# A nanobody against the Pam3 baseplate plug gp18 domain

Our target is a cyanophage baseplate Pam3 plug gp18 domain-containing protein from Bacillales.

Target sequence: MGRVIEIKKNMIPYRFEIVLCSELFSFLVDYNAVSDSFSVDLYKDQELIVSGEQLVYGSPLFADFSDTRLPSVDLIPCDEANNETVVTWSNLSESVFLFVVEKDGAL

Starting nanobody, numbered sequentially along the chain: EVQLVESGGGVVQPGGSLRLSCVASRIISSSFIIAWYRQTPGNQRDWLATILRNGIVKYADSVKGRFTVSRDNAKNTVYLQMNSLRPEDTALYYCRDLLRDYWGQGTLVTVSS

Folding the sequences together gives this model.
Amino acid sequence: MGRVIEIKKNMIPYRFEIVLCSELFSFLVDYNAVSDSFSVDLYKDQELIVSGEQLVYGSPLFADFSDTRLPSVDLIPCDEANNETVVTWSNLSESVFLFVVEKDGAL
Amino acid sequence: EVQLVESGGGVVQPGGSLRLSCVASRIISSSFIIAWYRQTPGNQRDWLATILRNGIVKYADSVKGRFTVSRDNAKNTVYLQMNSLRPEDTALYYCRDLLRDYWGQGTLVTVSS
């Protein structure tokens, strides 16, 4: 495993670009202090694909969407030590990171 | 290398139940985050559930309430209990550690009348 997406929480709200599966995507990252939760908006080719997707520990982003424009990887918030259970302001980019999980392989 | 081996697949009628096993070839370290996936021909593997070493389980909406994941650390085994099976659950089922980049052979589940 290896690849993580770094969230620069002190710059939130902000937008960054990243290449996933050889395709360019743009993420807009936001934080809700009332619920202590993070969200992302996903763009491809300047088009908004998904709005307000919450970072949920152990669950892939966009898991409940069926859009062919979505990146062909799972993006999962978790920590390597497996000691956390939620994503919070205090643990994101400290112990909890957004891991890239490859899903290659048609039958 | 640690390998995870899926077993327990088979043919079952709609509404039936089946339990899959995911057995590690070595003692699973406390850092393992095990997930279940499934794959139909011509498609990517779809995430179903993640079990953390502390026993918390996250489920995809498509299986929530029908599938249950459990772990037996003494046997280095993670289970997927599948109830109320539907024809659309027909797939090759895989388990993996989310932090390691490998896939096993999977175990085939066929739900047909």
């Amino acid at each position: 495993m290896g690849r993580v997406i770094e969230i620069k929480k002190n710059m939130i709200p902000y937008r960054f670009e990243i290449v996933l599966c050889s395709e360019l995507f743009s993420f807009l990252v936001d934080y809700n202090a009332v619920s202590d939760s993070f969200s992302v908006d996903l763009y491809k080719d300047q088009e908004l694909i998904v709005s307000g997707e919450q970072l949920v520990y152990g669950s892939p982003l966009f898991a409940d969407f069926s859009d062919t424009r979505l990146p062909s990887v799972d993006l999962i918030p978790c920590d390597e030590a497996n000691n956390e259970t939620v994503v919070t302001w205090s643990n994101l980019s400290e112990s909890v990171f957004l891991f890239v999980v490859e899903k290659d392989g048609a039958l | 290398e640690v390998q995870l081996v899926e077993s327990g697949g088979g043919v079952v009628q709609p509404g039936g139940s089946l339990r899959l096993s995911c057995v590690a070839s070595r003692i699973i370290s406390s850092s393992f985050i095990i997930a279940w996936y499934r794959q139909t021909p011509g498609n990517q593997r779809d995430w179903l559930a993640t079990i953390l070493r502390n026993g918390i389980v996250k489920y995809a909406d498509s299986v929530k309430g029908r599938f249950t994941v459990s772990r037996d650390n003494a046997k280095n085994t993670v289970y997927l209990q599948m109830n109320s099976l539907r024809p659309e659950d027909t797939a090759l089922y895989y388990c993996r550690d989310l932090l390691r980049d490998y896939w096993g052979q999977g175990t085939l589940v066929t739900v047909s009348s």

Every structure and binding effect here is a computed prediction, not a measurement.

## CDR2 and its neighbours

As a variant of the starting design, L52I+R53P is predicted to be a far weaker binder. In the parent sequence, L52 rests against target Y57, and R53 hydrogen-bonds to target N82 and N83. Proline cannot donate such bonds, a possible cause, but the candidate has no reliable pose to inspect.

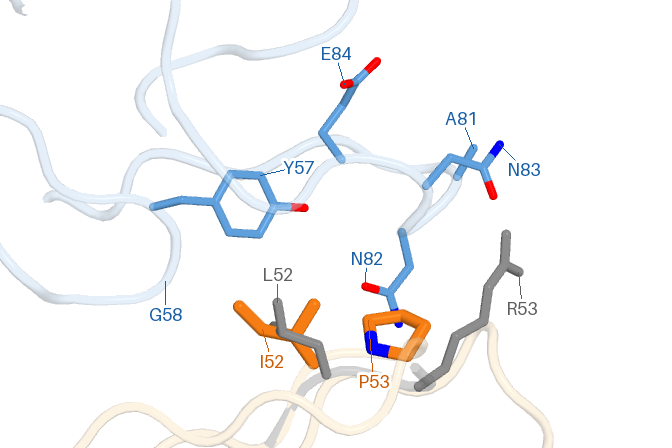
L52I+R53P overlaid on the parent pose, with old side chains gray, new ones orange, and target residues including Y57, N82 and N83 blue. Dashes in these pictures mark polar contacts in a single prediction; the text follows the consensus of the predictions, so the two can differ.

The effect of F32L+L52H on predicted binding is strongly negative, with no dependable placement. Binder F32 bonds to target N82 through its backbone, which leucine could also do. Polar histidine may be a poor substitute for leucine against target Y57.

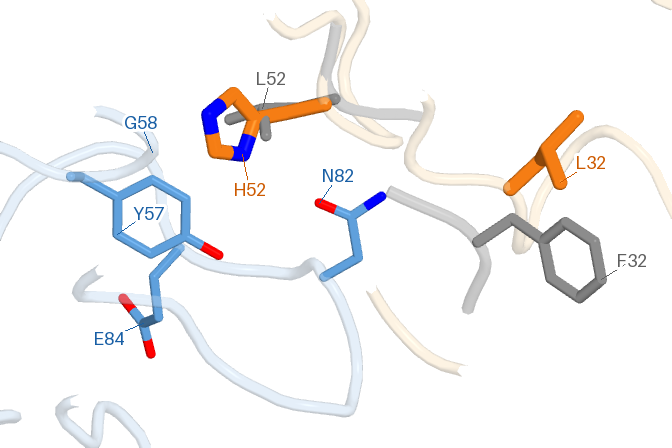
F32L+L52H overlaid on the parent pose, near target Y57 and N82.

## CDR3 and the adjoining loops

What R53Y+L99F+D101Y does, basically, is leave predicted binding about as it was. Binder Y53 still bonds to target N83, binder F99 adds packing on target C78, and binder Y101 reaches target M1 and G2. Losses elsewhere, including F32's bond to target N82, may offset these gains, so we keep the parent sequence.

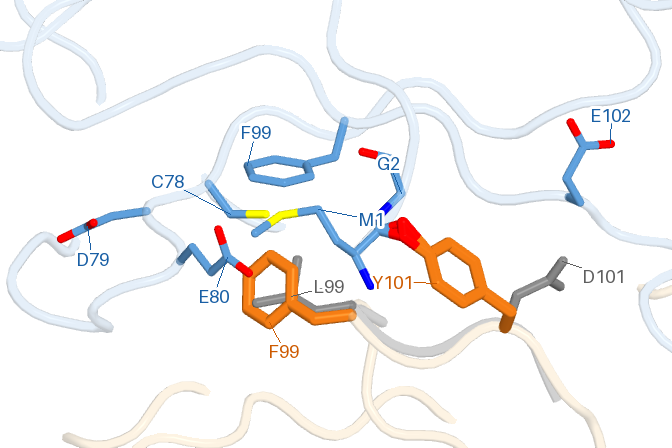
L99F+D101Y beside target M1, G2, C78, E80 and F99.

With F32T+L98F in place, the model suggests the binder plausibly binds worse. The larger F98 keeps leucine's contact with target I76 and adds target G58. However, position 32 loses its backbone bond to target N82, and framework Q44 loses its bond to the backbone of target S72.

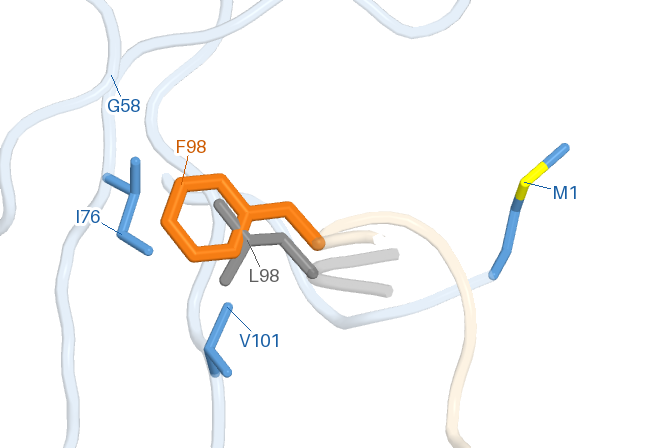
L98F beside target G58 and I76.

## Around the target's Y57 loop

For the I33T+T50I variant, predicted affinity falls steeply, and the pose is uncertain. Binder I33 packs against target C78 and N82, while T50 bonds to the backbone of target G58. These swaps make a nonpolar contact more polar and remove a bonding hydroxyl; either could hurt.

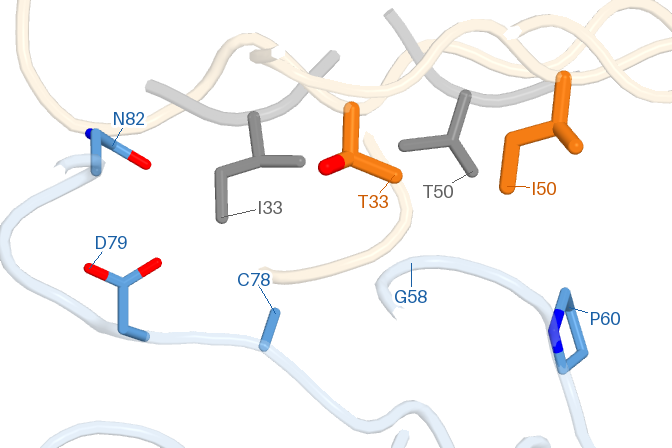
I33T+T50I near target G58, C78 and N82.

The I56G+K58R variant probably binds more strongly, according to the model. Binder position 56 makes no lasting contact before or after. Where K58 only grazes the target, R58 hydrogen-bonds to the backbone of target Y57 and T85. Arginine's broad, donor-rich tip is the likely explanation, though it is not tested alone. This becomes our parent sequence.

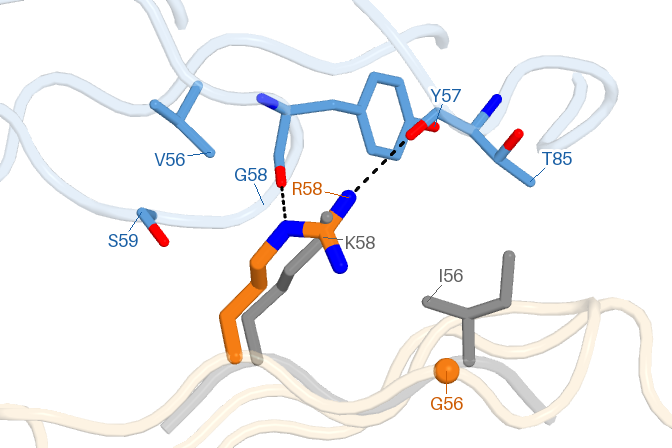
I56G+K58R beside target V56, Y57, G58, S59 and T85.

As a variant of this new parent, T50S+L52W is a far weaker binder in the prediction, without a trustworthy pose. Serine keeps the hydroxyl but drops a methyl beside target G58. Tryptophan may be too bulky for leucine's place against target Y57 and T85.

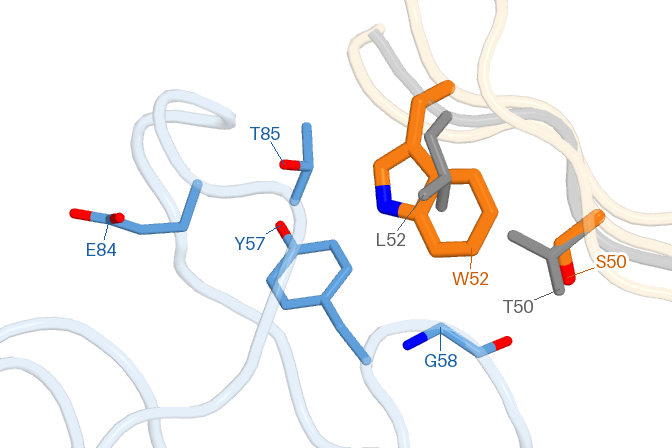
T50S+L52W overlaid on the parent pose, near target Y57, G58 and T85.

The computed effect of L52A+R53N+R58H on binding is sharply negative. All three side chains shorten, which could cost both the packing on target Y57 and the arginines' bonds to target N82, N83, Y57 and T85. With no credible pose, we cannot say which matters most.

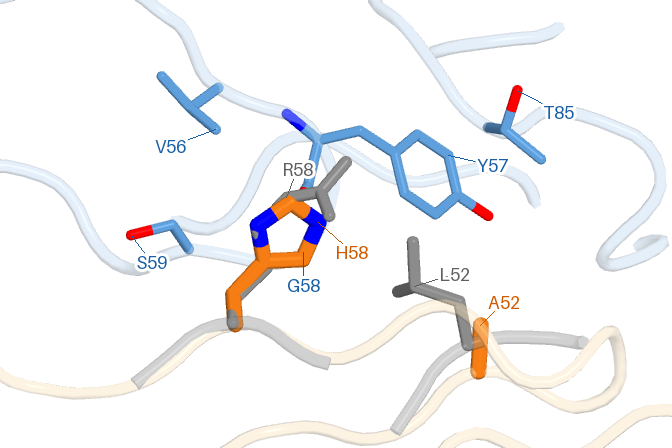
L52A+R58H near target V56, Y57 and T85.

What I33M+R58I does is greatly reduce predicted binding, leaving the placement unresolved. Methionine remains hydrophobic where I33 meets target Y57 and N82. Isoleucine, though, cannot reproduce R58's side-chain hydrogen bonds, making it the likelier culprit.

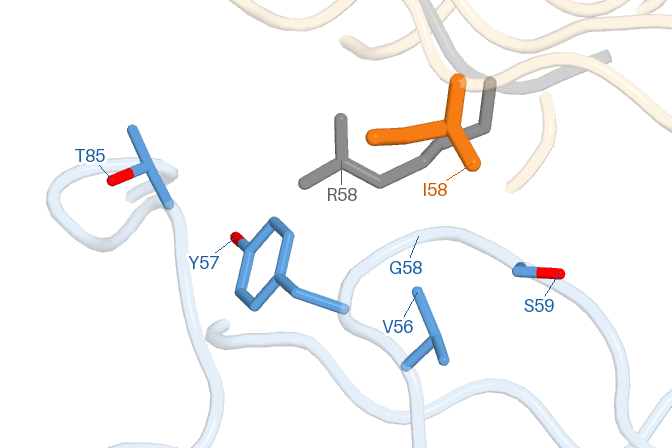
R58I near target Y57 and T85.

With R58G+L98G in place, the modelled binder plausibly binds much worse, and again no convincing pose emerges. Glycine removes both the arginine that bonds to the target backbone and the leucine lying against target I76 and C78. It may also loosen both loops.

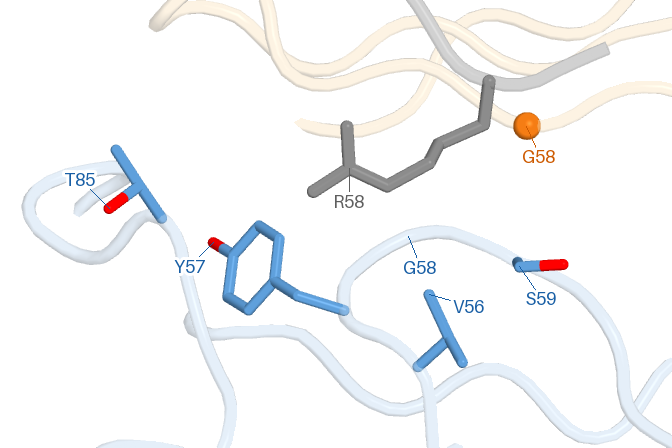
R58G near target Y57, S59 and T85.

## CDR1 and the target's C78 strand

For the S31K+I33M variant, predicted affinity rises. Binder K31 keeps serine's backbone bond to target N82, while flexible M33 adds target C78 to its contacts with Y57 and N82. Binder L99 lets go of that cysteine, and framework R45 gains a backbone bond with target K103. We carry both swaps forward without knowing their separate contributions. Methionine's acceptance here strengthens the suspicion against R58I.

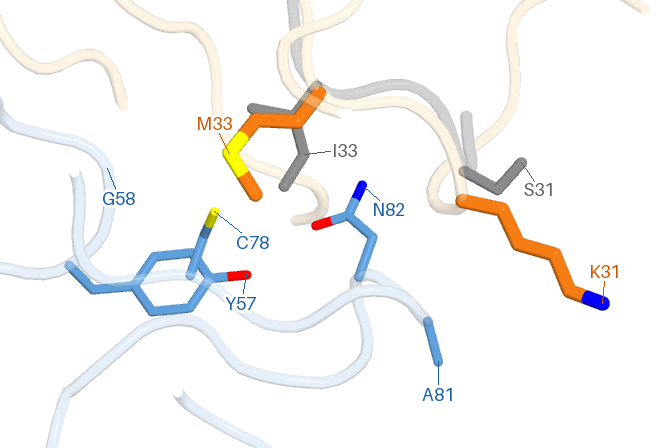
S31K+I33M beside target Y57, C78 and N82.

## Around the target's I76 and V101

The L98M+D101N variant is expected to bind less strongly. Binder M98 still meets target I76, N101 now touches target V101, and binder R96 gains a salt bridge to target D74. But framework Q44 stops packing on target S72 and K103, and R45 loses its backbone bond to K103. Those losses may outweigh even a new salt bridge.

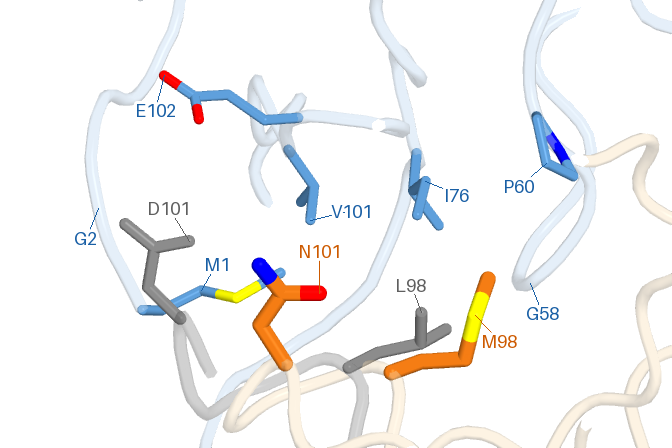
L98M+D101N beside target I76, V101 and E102.

As a variant of the parent sequence, R53P+L98M is computed to be a far weaker binder. The nanobody sits differently: position 53 leaves target N82 for G58, I76 and C78, while position 98 moves from target I76 to V101. Both candidates containing P53 fare badly, suggesting that proline does not suit this loop.

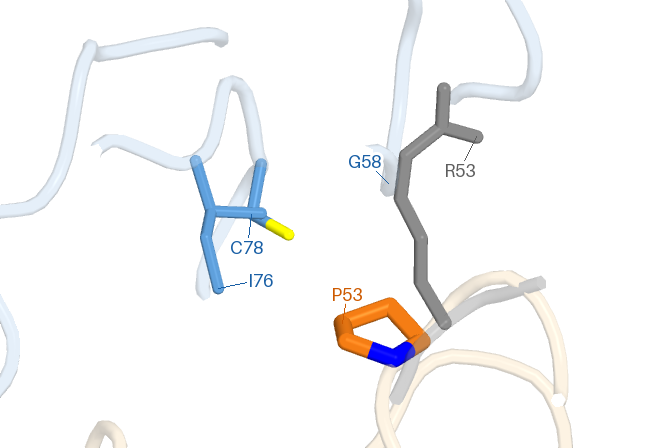
R53P beside target G58, I76 and C78, with the parent binder overlaid on the new pose.

## Where CDR1 and CDR2 meet Y57

The effect of M33L+L52I+G56E on predicted binding is positive. Binder L33 keeps target Y57 and C78 but releases N82, and I52 covers target T85 as well as Y57. Binder E56, like glycine, makes no persistent contact. A snugger hydrophobic fit is a reasonable inference, and all three swaps enter the parent sequence. Since I52 is acceptable here, proline looks the likelier problem in our first candidate.

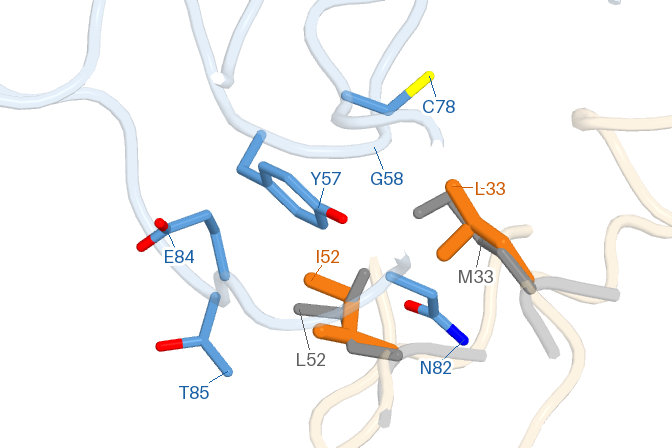
M33L+L52I beside target Y57, C78 and T85.

What F32R+I52G does, basically, is cut predicted binding sharply. Binder position 32 only brushes target N82 with either side chain. Glycine, however, gives up the packing on target Y57 and T85; binder N54 also leaves T85, and R45 loses its backbone bond with target K103. The emptied space at 52 is the natural suspect.

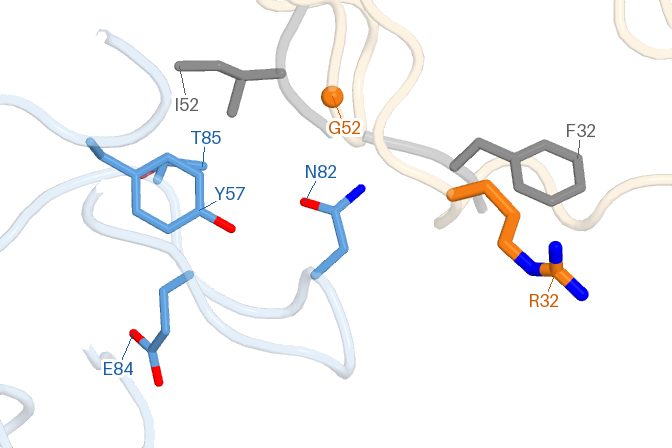
F32R+I52G near target Y57, N82 and T85.

With K31L+L33Y in place, the prediction is that the binder plausibly binds much worse, with no well-defined pose. Leucine could in principle keep K31's backbone bond to target N82. Tyrosine may crowd the space that L33 fills against target Y57 and C78.

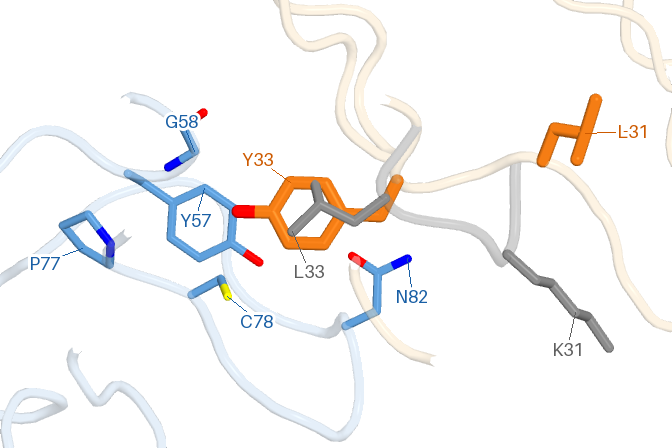
K31L+L33Y overlaid on the parent pose, near target Y57, C78 and N82.

## The target's loop from D79 to N83

For the R53T+L99K variant, predicted affinity stays roughly level. Binder T53 keeps the bond to target N82's backbone, so arginine appears dispensable. Binder K99 trades leucine's contacts with target M1 and E80 for packing on target C78 and F99, plus hydrogen bonds to target D79 and N82. The exchange brings no clear gain, and the parent sequence stands.

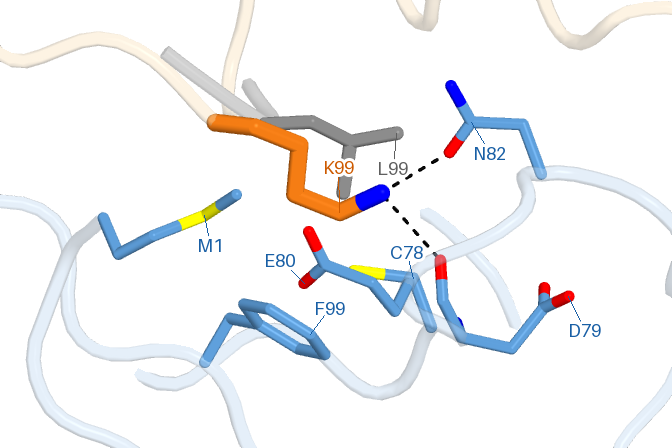
L99K beside target C78, D79, N82 and F99.

## What this target wants

The best design overall carries S31K+I33L+L52I+I56E+K58R. It has a confidently modelled interface and is predicted to bind far better than the start.

Final sequence: EVQLVESGGGVVQPGGSLRLSCVASRIISSKFLIAWYRQTPGNQRDWLATIIRNGEVRYADSVKGRFTVSRDNAKNTVYLQMNSLRPEDTALYYCRDLLRDYWGQGTLVTVSS

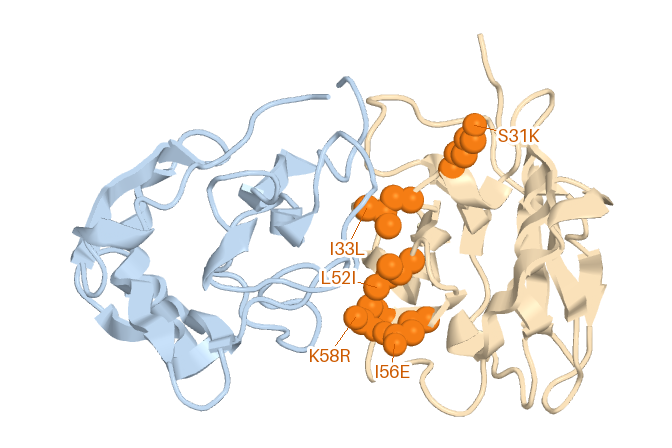
The final complex, with the target pale blue, the binder pale orange, and side chains that differ from the start as orange spheres.

The predictions favor medium-sized aliphatic side chains around target Y57: leucine or methionine at binder 33, also reaching target C78, and isoleucine or leucine at 52, reaching target T85. They favor hydrogen bonds to the target's backbone, from T50 to target G58 and from R58 to target Y57. Binder 31 holds target N82 through its own backbone, and L98 is the preferred cover for target I76. Binder 53 accepts arginine, tyrosine or threonine near target N82, while 99 tolerates varied side chains and 56 makes no steady contact.

The framework, never swapped, shares the interface. Binder Y37 bonds to target D74, W47 lies against target S59, P60 and A63, and Q44 and R45 hold target S72 and K103.

Because swaps always come in groups, the cautions are inferences. The predictions argue against proline at binder 53, tiny or aromatic residues at 52, threonine or tyrosine at 33, replacing T50 or R58, and loop changes that loosen the framework's grip.